Biochemist: The target is a KTSC domain-containing protein from Paenibacillus allorhizosphaerae, possibly just one domain of it. Its sequence is MQMIPVSSANIHSIGYDQTLNKLYIQFHTGVTYIYFEVPSHVHVDLMRAGSIGGYHADFIKHNYRYQPA

The starting binder is an antibody Fv: VH: QVQLVQSGGEVKKPGASVKVSCKASGYTVTEYSISWVRQAPGQGLEWMGWIFFNTGNTNYEQKFQGRVTMTTDTSTGTAYMELRSLTSDDTAVYYCARRAGDEGDADGEDFFGVWGQGTTVTVSS VL: DIQLTQSPDSLAVSLGERATINCKSSQSLFDPMEGKNELAWYQQKPGQPPKLLIYWASNRVSGVPDRFSGSGSGTDFTLTISSLQAEDVAVYYCQQDYSSPLTFGGGTKVDIK

Predicted structure:
């Protein structure tokens, strides 16, 4: 699974495991979080968002179980 | 320009329902959720829940679970909040709000930077 | 649920003097995911919706005057208006986005003495 750098004030890079529906978000703090049960279309929409940080705040942060990687 | 424009004020009797609309414009509505926040006269702000435009998924504050229904119409960019079984305690101004987005800048992005003008709902006994 | 307790409930301050508003959280609002405190301050004038002033405890929204500043971390946060102006008469609310449900403080009414 490959981590892709993104342009965001808070987020450094994003990875996605399509087989397990796991979304990986590394923040500029250096910490990576795993979000579980994330549909592939959410990952696609996140990577295409005009504001990746805004998309995360609205659709991901409060909607999926997560843990530190 | 990002705007949230709400429906007009309403007067209801106890036991009735109210459905408030919030028309979003100036941004891609499927990229954001809409939160509903109310404020009773002379009181503070109370978060009621949110809805994702993209999926229609909701998260309601426990107090409103079973009485509130939030929906969206993506073709018109409109969010709705329906509150049932009204009592006088539901008299309030109802706001829709969106998180501050990054329509070019990340400025306040975790918090509510865009608010509707409010809809006054009066429940008279 | 995270409770936010604001103090004082109201204060009167002379024009040009400092106003200080406190917000205490029932648990830490520091989010190691983002490295930020998930605390905002809003201003609300009569008949208007709230207006976001400060995000992440200390970041001023563009266009908000320099006299507004936020400080604090963890559980204790402060909004300071360094030189109160007539247009600053309002109710001020803190709000947390650390966890759902999102919650607001009870508000602090600021008036001119």
């Amino acid at each position: 699974m490959q981590m892709i750098p993104v342009s965001s004030a808070n987020i450094h890079s994003i990875g996605y495991d399509q087989t397990l529906n796991k979304l990986y978000i590394q923040f500029h703090t250096g910490v990576t979080y795993i979000y579980f049960e994330v549909p592939s279309h959410v990952h696609v929409d996140l990577m295409r968002a005009g504001s990746i940080g805004g998309y995360h705040a609205d659709f991901i942060k409060h909607n999926y179980r997560y843990q530190p990687a | 320009q990002v705007q949230l424009v709400q429906s007009g004020g309403e007067v209801k009797k106890p036991g009735a329902s109210v459905k408030v609309s919030c028309k979003a414009s100036g941004y891609t509505v499927t990229e954001y959720s809409i939160s509903w926040v109310r404020q009773a006269p002379g009181q503070g702000l109370e978060w009621m829940g949110w809805i994702f435009f993209n999926t229609g998924n909701t998260n309601y504050e426990q107090k409103f679970q079973g009485r509130v229904t939030m929906t969206t119409d993506t073709s018109t960019g409109t969010a709705y909040m329906e509150l049932r079984s009204l009592t006088s305690d539901d008299t309030a101004v109802y706001y829709c709000a969106r998180r501050a987005g990054d329509e070019g800048d990340a400025d306040g992005e975790d918090f509510f930077g865009v608010w509707g003008q409010g809809t006054t709902v009066t429940v008279s006994s | 649920d995270i409770q936010l307790t604001q103090s004082p409930d109201s204060l009167a301050v002379s024009l040009g003097e400092r106003a200080t508003i406190n917000c205490k959280s029932s648990q830490s609002l520091f989010d190691p995911m983002e490295g930020k405190n998930e605390l905002a301050w809003y201003q609300q004038k009569p008949g208007q919706p709230p207006k976001l002033l400060i995000y992440w405890a200390s970041n001023r929204v563009s266009g908000v005057p320099d006299r507004f500043s936020g400080s604090g971390s963890g559980t204790d946060f402060t909004l300071t208006i360094s030189s109160l102006q007539a247009e600053d008469v309002a109710v001020y609310y803190c709000q947390q986005d650390y966890s759902s449900p999102l919650t607001f403080g009870g508000g602090t009414k600021v008036d001119i003495k």

Where is the site?

Structural biologist: It spans a helical stretch around D45, D58, F59 and K61, loops at S7 to N10 and A49 to S51, and strand aromatics such as F27, Y33 and Y66. Numbering is sequential along each chain; binder residues are marked heavy or light, and the rest are the target's. All structures and outcomes here are computed predictions, not measurements.

Biochemist: Light Y98, in CDR-L3, only grazes H62. Does light Y98S hurt or help?

Structural biologist: Neither, by prediction, so the starting design remains the incumbent. Serine grazes H62 too, suggesting the ring contributes little.

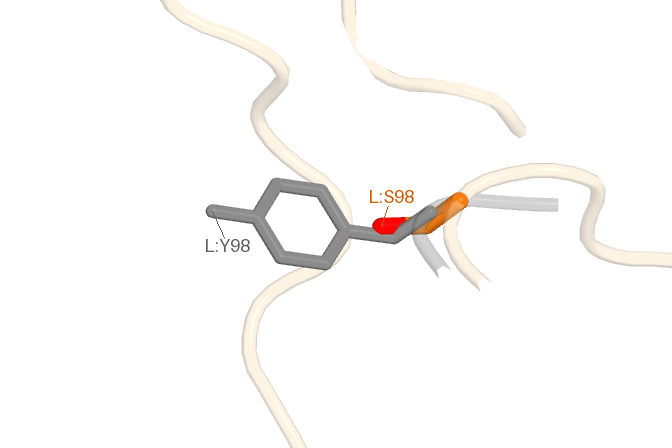
Light Y98S, with the old side chain gray and the new orange; target residues, blue in these close-ups, are too distant to appear here. Here and below, any dashes link polar atoms that lie close in one sampled model; a bond that most other predictions lack is treated as absent in the text.

Biochemist: Is heavy W50Q + light Y98D bad news? Heavy W50, in CDR-H2, has no stable contact, and light Y98 skims H62.

Structural biologist: No, good news: predicted binding rises, and this becomes the incumbent. The glutamine rests against D58 and F59 and hydrogen-bonds to the D58 backbone. The aspartate forms a salt bridge with K61 and a backbone hydrogen bond to H62. Both plausibly put idle positions to work.

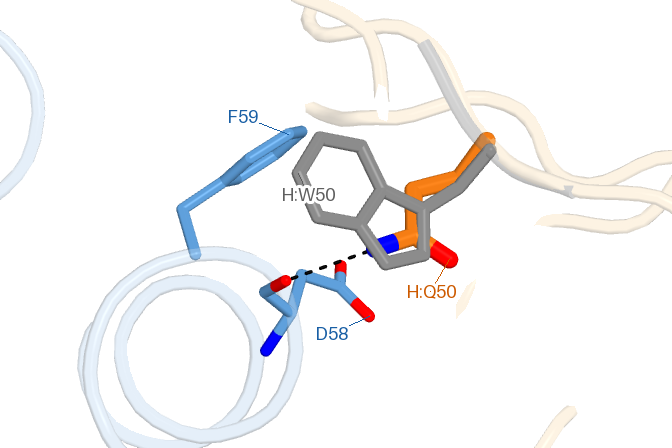
Heavy W50Q beside D58 and F59, with the old binder laid onto the new pose.

Biochemist: Heavy Y32 lies against G50, while heavy E109, in CDR-H3, hydrogen-bonds to S8 and the backbones of A9 and G53. How does heavy Y32N + E109T compare?

Structural biologist: It falls far short in prediction, with no trustworthy pose. Threonine is probably too short to span that network, though losing the ring may also matter.

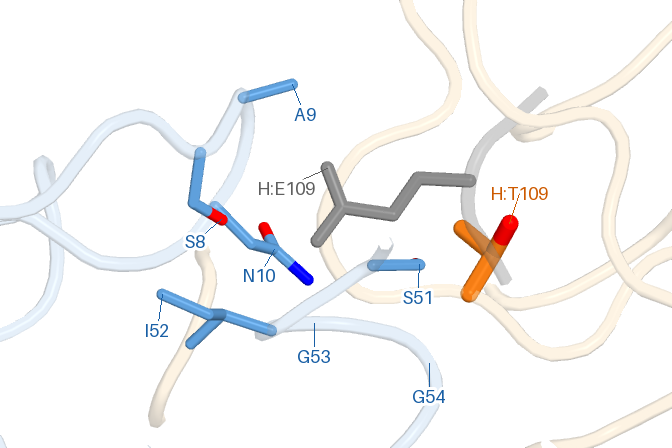
Heavy E109T among S8, A9, S51 and G53, laid onto the earlier pose.

Biochemist: What's the outcome of heavy R99E + light D31E? Heavy R99 touches G54 and pairs with D58; light D31 pairs with K61.

Structural biologist: A large predicted reduction, and no reliable placement. Facing D58 with another acid is the likely problem, but the lengthened light-chain acid could contribute.

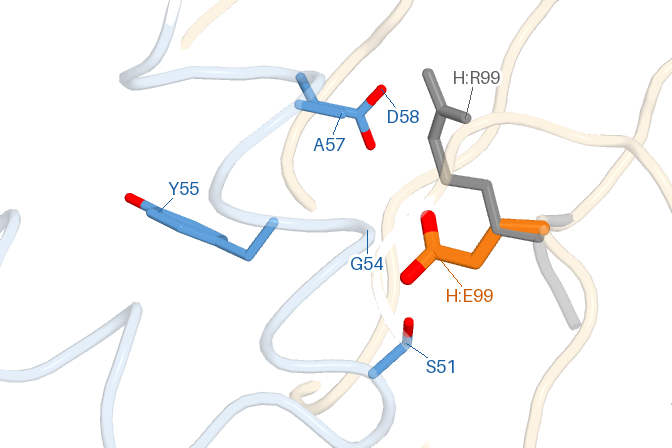
Heavy R99E near G54 and D58, laid onto the earlier pose.

Biochemist: Does heavy F52N + R99E help or hurt? Besides that arginine, it replaces a ring nestled against D45, Y55 and F59.

Structural biologist: It hurts modelled binding. The asparagine retains only F59, and the glutamate sits close to D58, like charge against like. Lost packing and repulsion are both plausible costs.

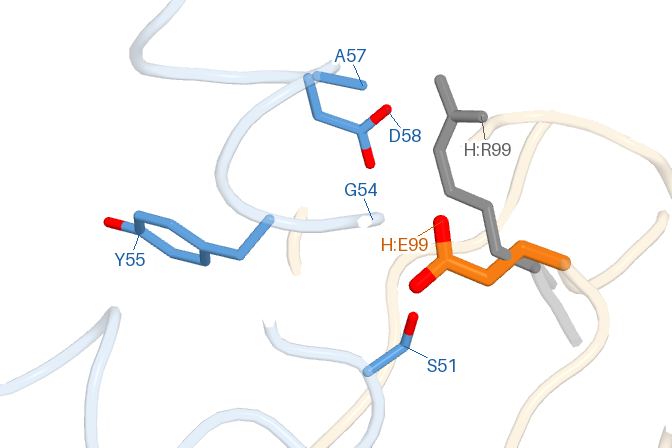
Heavy R99E with G54, Y55 and D58.

Biochemist: Heavy E31, in CDR-H1, touches A49 and shares a backbone hydrogen bond with G50. Is heavy E31K bad news?

Structural biologist: No, predicted binding rises, and the swap stays. Lysine keeps those contacts and also leans on G50, while heavy N59 gains a hydrogen bond to N63. A closer fit may explain it; no new salt bridge appears.

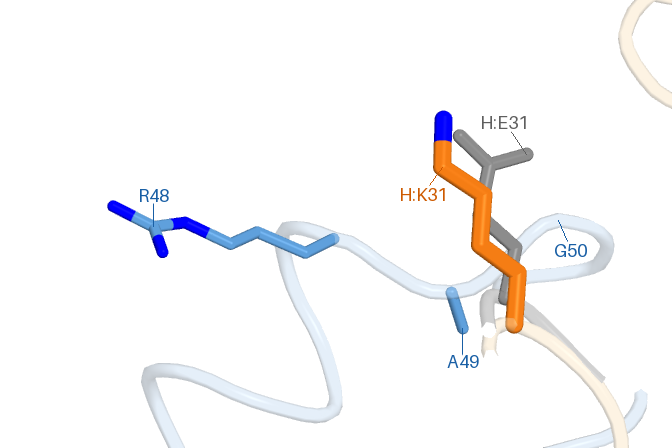
Heavy E31K beside R48, A49 and G50.

Biochemist: How does heavy R99A + E103T + light M33D + D97T compare? Heavy R99 pairs with D58, and heavy E103 touches G50. Light M33 sits among F27, Y33, Y35 and Y66, and light D97 grazes A57, K61 and H62.

Structural biologist: Far below the incumbent in prediction, without a credible pose. Deleting a salt bridge and putting charge into an aromatic patch both look costly, but the swaps can't be separated.

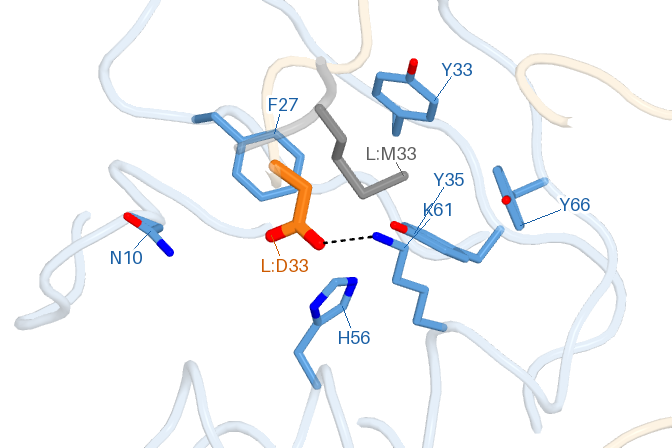
Light M33D with F27, Y33, Y35 and Y66.

Biochemist: Heavy Q50 meets D58 and F59, and light K36 hydrogen-bonds to N10 and the A9 backbone. What comes of heavy Q50Y + light K36N?

Structural biologist: A predicted reduction. Tyrosine still reaches D58 and F59, but heavy S33, N57 and N59 lose their packing with F59, perhaps crowded out. The shorter asparagine keeps N10 and misses A9.

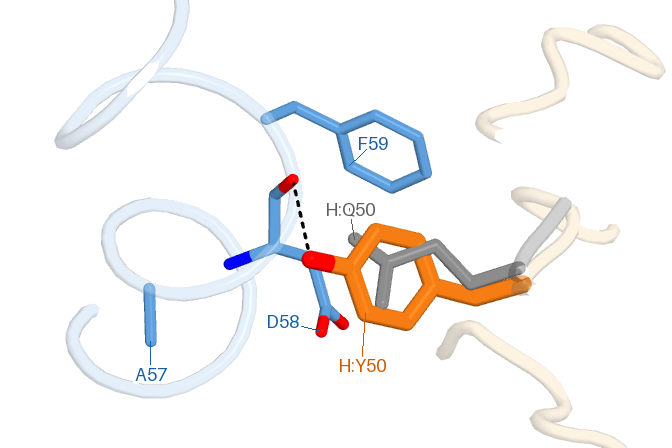
Heavy Q50Y beside A57, D58 and F59.

Biochemist: Does light D97E + S99G hurt or help? Both residues skim H62, and light D97 also skims A57 and K61.

Structural biologist: It helps, in prediction, and takes over as incumbent. Both positions remain marginal, so direct contacts don't explain it. Between them, light D98 regains a salt bridge to K61 that had lapsed, hinting at a better-seated loop.

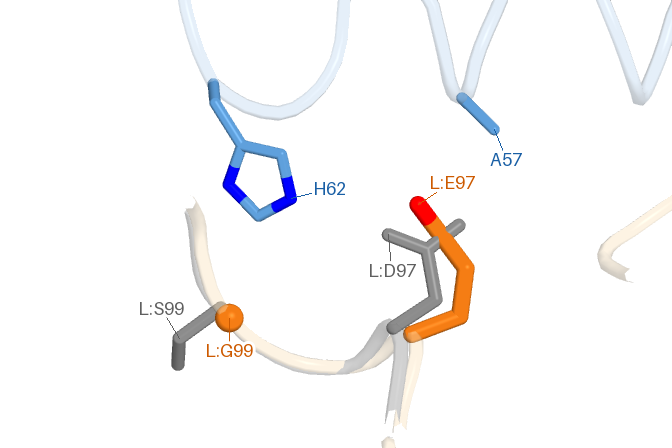
Light D97E + S99G near A57 and H62.

Biochemist: Is heavy N57L + light P32D bad news? Heavy N57 rests on F59; light P32 brushes T29 and Y33.

Structural biologist: It's neutral news in the prediction, so the incumbent stands. Leucine keeps F59 and aspartate brushes T29, suggesting some tolerance at both positions.

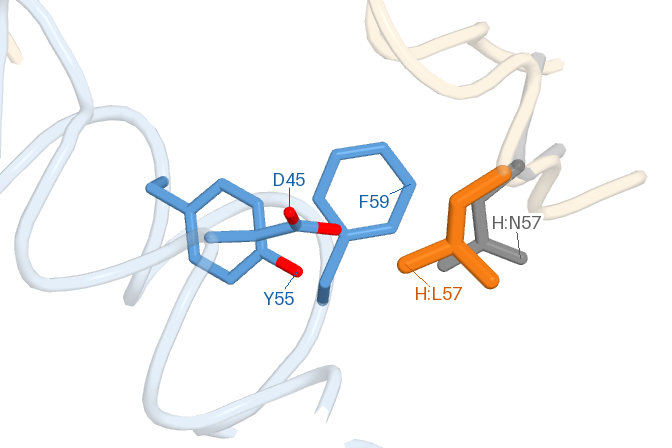
Heavy N57L with D45, Y55 and F59.

Biochemist: Heavy E109 now bonds to S8, A9, S51 and G53, and light M33 lies against F27, Y33 and Y66. How does heavy E109N + light M33I compare?

Structural biologist: Its predicted affinity falls far short. Isoleucine preserves the aromatic contacts, but asparagine holds nothing steadily, and heavy A106 leaves S8 and A9. That points toward the lost glutamate, without isolating it.

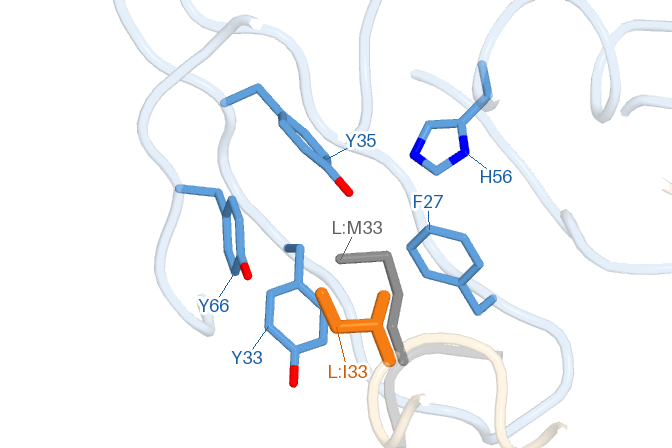
Light M33I among F27, Y33, Y35 and Y66.

Biochemist: What's the outcome of heavy F52L + light E34D? Heavy F52 covers D45, Y55 and F59; light E34 touches F27 and hydrogen-bonds to N10.

Structural biologist: A reduction in computed binding. Aspartate keeps the glutamate's partners, but leucine misses D45, and the bond from heavy D110 to N10 disappears. The smaller heavy-chain residue may fill its space less well.

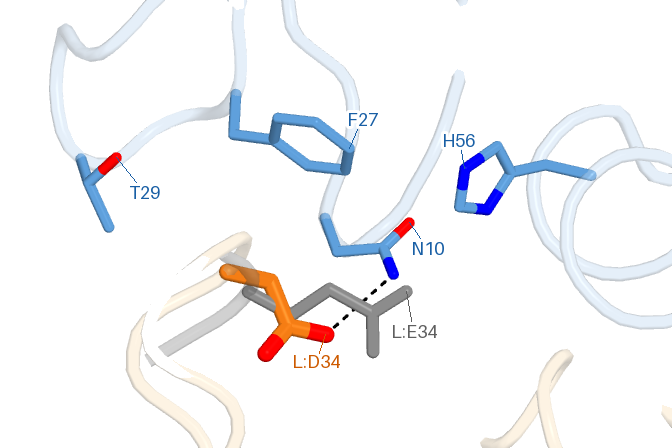
Light E34D near N10, F27 and T29.

Biochemist: Does heavy K31D + E109S help or hurt? The lysine lies along A49 and G50, and the glutamate bonds to S8, A9, S51 and G53.

Structural biologist: It hurts, in prediction, even though light E34 and E38 gain salt bridges to K61. Aspartate keeps the backbone bond to G50 but loses the packing there. Serine makes none of the glutamate's hydrogen bonds, presumably for lack of reach.

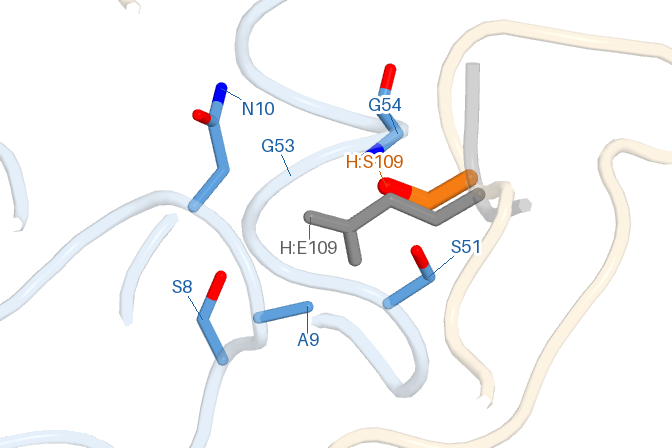
Heavy E109S with S8, A9, S51 and G53.

Biochemist: Is heavy N54F + T55S + N57L + light E34S bad news? Heavy N54 grazes R48, heavy T55 grazes D45, heavy N57 rests on F59, and light E34 engages N10 and F27.

Structural biologist: No, predicted binding rises, and all four carry forward. Phenylalanine lies against R48, as aromatic rings often do with arginine. Heavy S55 hydrogen-bonds to D45, leucine keeps F59, and light S34 merely touches N10. The new CDR-H2 contacts may drive the gain, but no swap earns it alone.

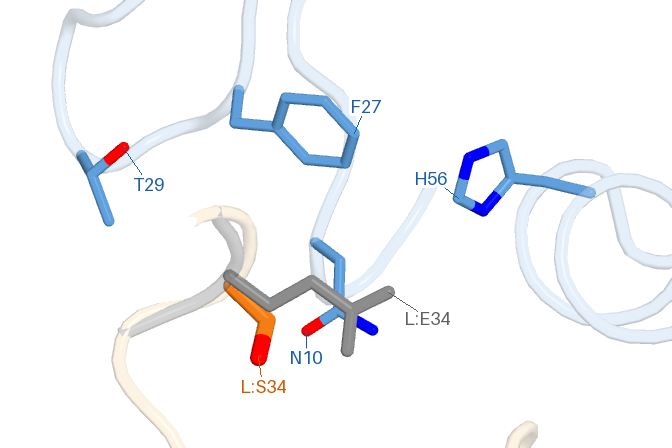
Light E34S near N10, F27 and T29.

Biochemist: How does heavy S55D + L57I + N59F + E103I compare? Heavy S55 bonds to D45, heavy L57 and N59 touch F59, and the latter bonds to the D58 backbone. Heavy E103 has no regular partner.

Structural biologist: It is predicted to fall far short. Aspartate confronts the like charge of D45, and phenylalanine loses the backbone bond and hardly meets the target. Those seem likelier causes than the isoleucines, which leave their positions' contacts unchanged.

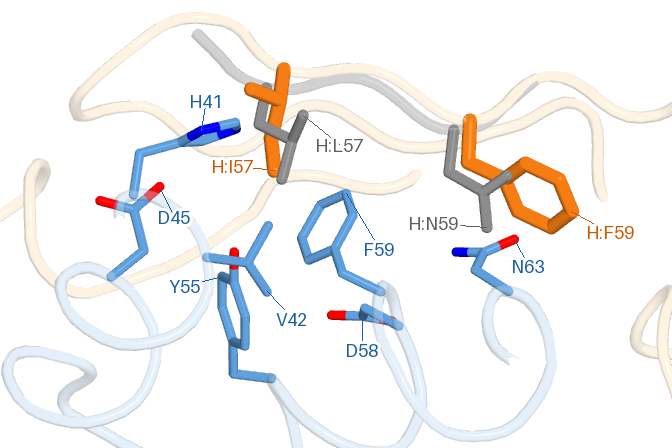
Heavy L57I + N59F with D45, D58, F59 and N63.

Biochemist: Heavy F52 now contacts D45, A49, Y55 and F59, while light G35 skims T29. What comes of heavy F52L + light G35Q?

Structural biologist: A large predicted reduction. Glutamine settles against T29, but leucine misses A49, and heavy S55 loses its bond to D45. The ring may support its neighbors, or the light loop may need glycine's flexibility.

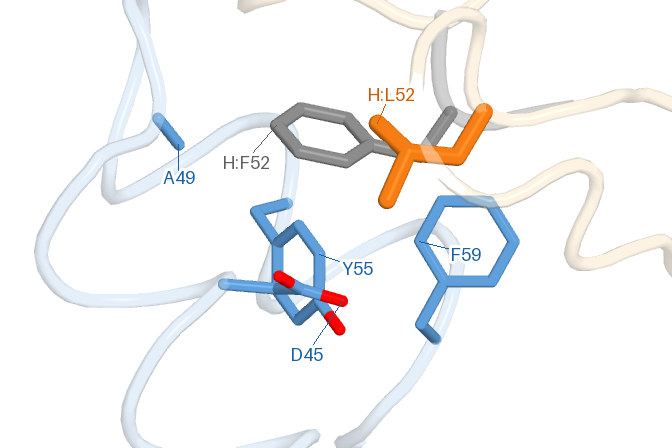
Heavy F52L among D45, A49, Y55 and F59.

Biochemist: Does heavy S55K + D110L hurt or help? The old residues hydrogen-bond to D45 and N10, respectively.

Structural biologist: It hurts predicted binding. Lysine only brushes D45, forming no salt bridge, and leucine finds no lasting partner. Losing both hydrogen bonds is the likely cost.

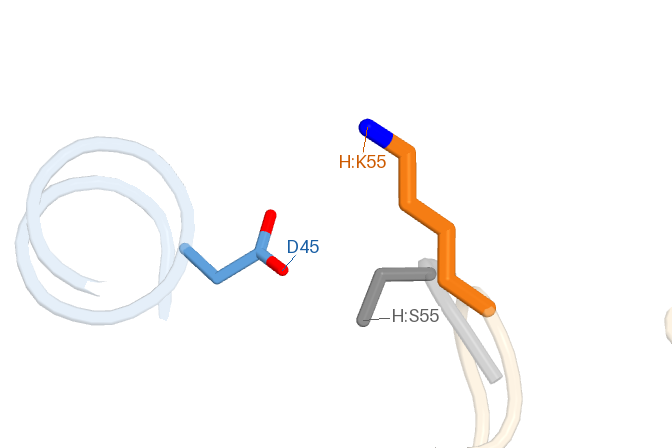
Heavy S55K beside D45.

Biochemist: Is heavy Y32K + light D98L bad news? Heavy Y32 lies on G50 and S51, and light D98 pairs with K61.

Structural biologist: Yes, predicted binding suffers badly. Lysine keeps the ring's partners, but leucine cannot form the salt bridge, and light E97 ends up near the like-charged D58. The electrostatics probably worsen, though the ring may be missed too.

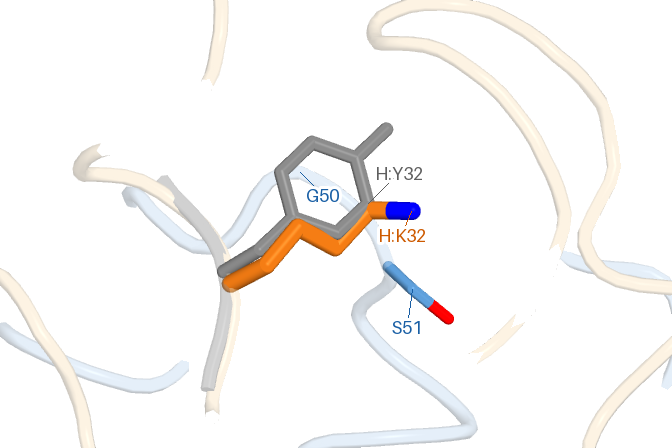
Heavy Y32K against G50 and S51.

Biochemist: Which design comes out best?

Structural biologist: The one carrying heavy E31K + W50Q + N54F + T55S + N57L and light E34S + D97E + Y98D + S99G. It is predicted to bind far better than the start, with a confidently modelled interface: VH: QVQLVQSGGEVKKPGASVKVSCKASGYTVTKYSISWVRQAPGQGLEWMGQIFFFSGLTNYEQKFQGRVTMTTDTSTGTAYMELRSLTSDDTAVYYCARRAGDEGDADGEDFFGVWGQGTTVTVSS VL: DIQLTQSPDSLAVSLGERATINCKSSQSLFDPMSGKNELAWYQQKPGQPPKLLIYWASNRVSGVPDRFSGSGSGTDFTLTISSLQAEDVAVYYCQQEDGSPLTFGGGTKVDIK

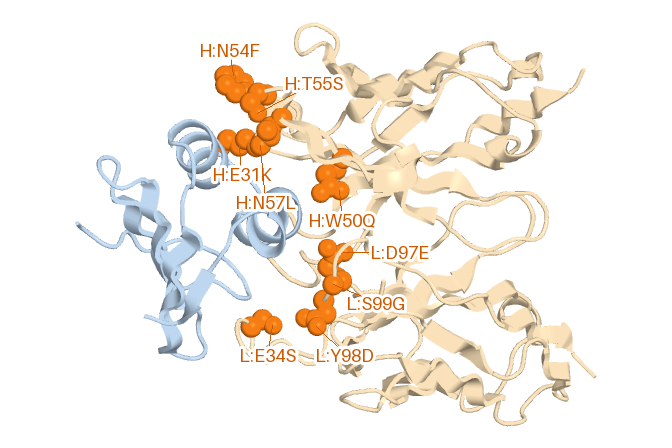
The final complex, target pale blue and binder pale orange, with side chains that differ from the start as orange spheres.

Biochemist: What does this target want from a binder?

Structural biologist: The predictions favor complementary charges on the helical stretch: arginine at heavy 99 for D58, and aspartates at light 31 and 98 for K61. They favor glutamate at heavy 109, long enough to link S8, A9, S51 and G53, with heavy D110 and light K36 bonding to N10.

Around D58 and F59, they favor amides at heavy 50 and 59 and phenylalanine at heavy 52. Nearby, the best design has an aromatic at heavy 54 for R48, a small hydroxyl at heavy 55 for D45, and heavy K31 and Y32 along G50. Light 33 suits a hydrophobic side chain among the target's aromatics.

They disfavor acids facing D45 or D58, charge in that aromatic patch, shorter residues at heavy 109, smaller ones at heavy 52, and rings at heavy 50 or 59. Most of this comes from combined swaps, so each single-position preference remains an inference.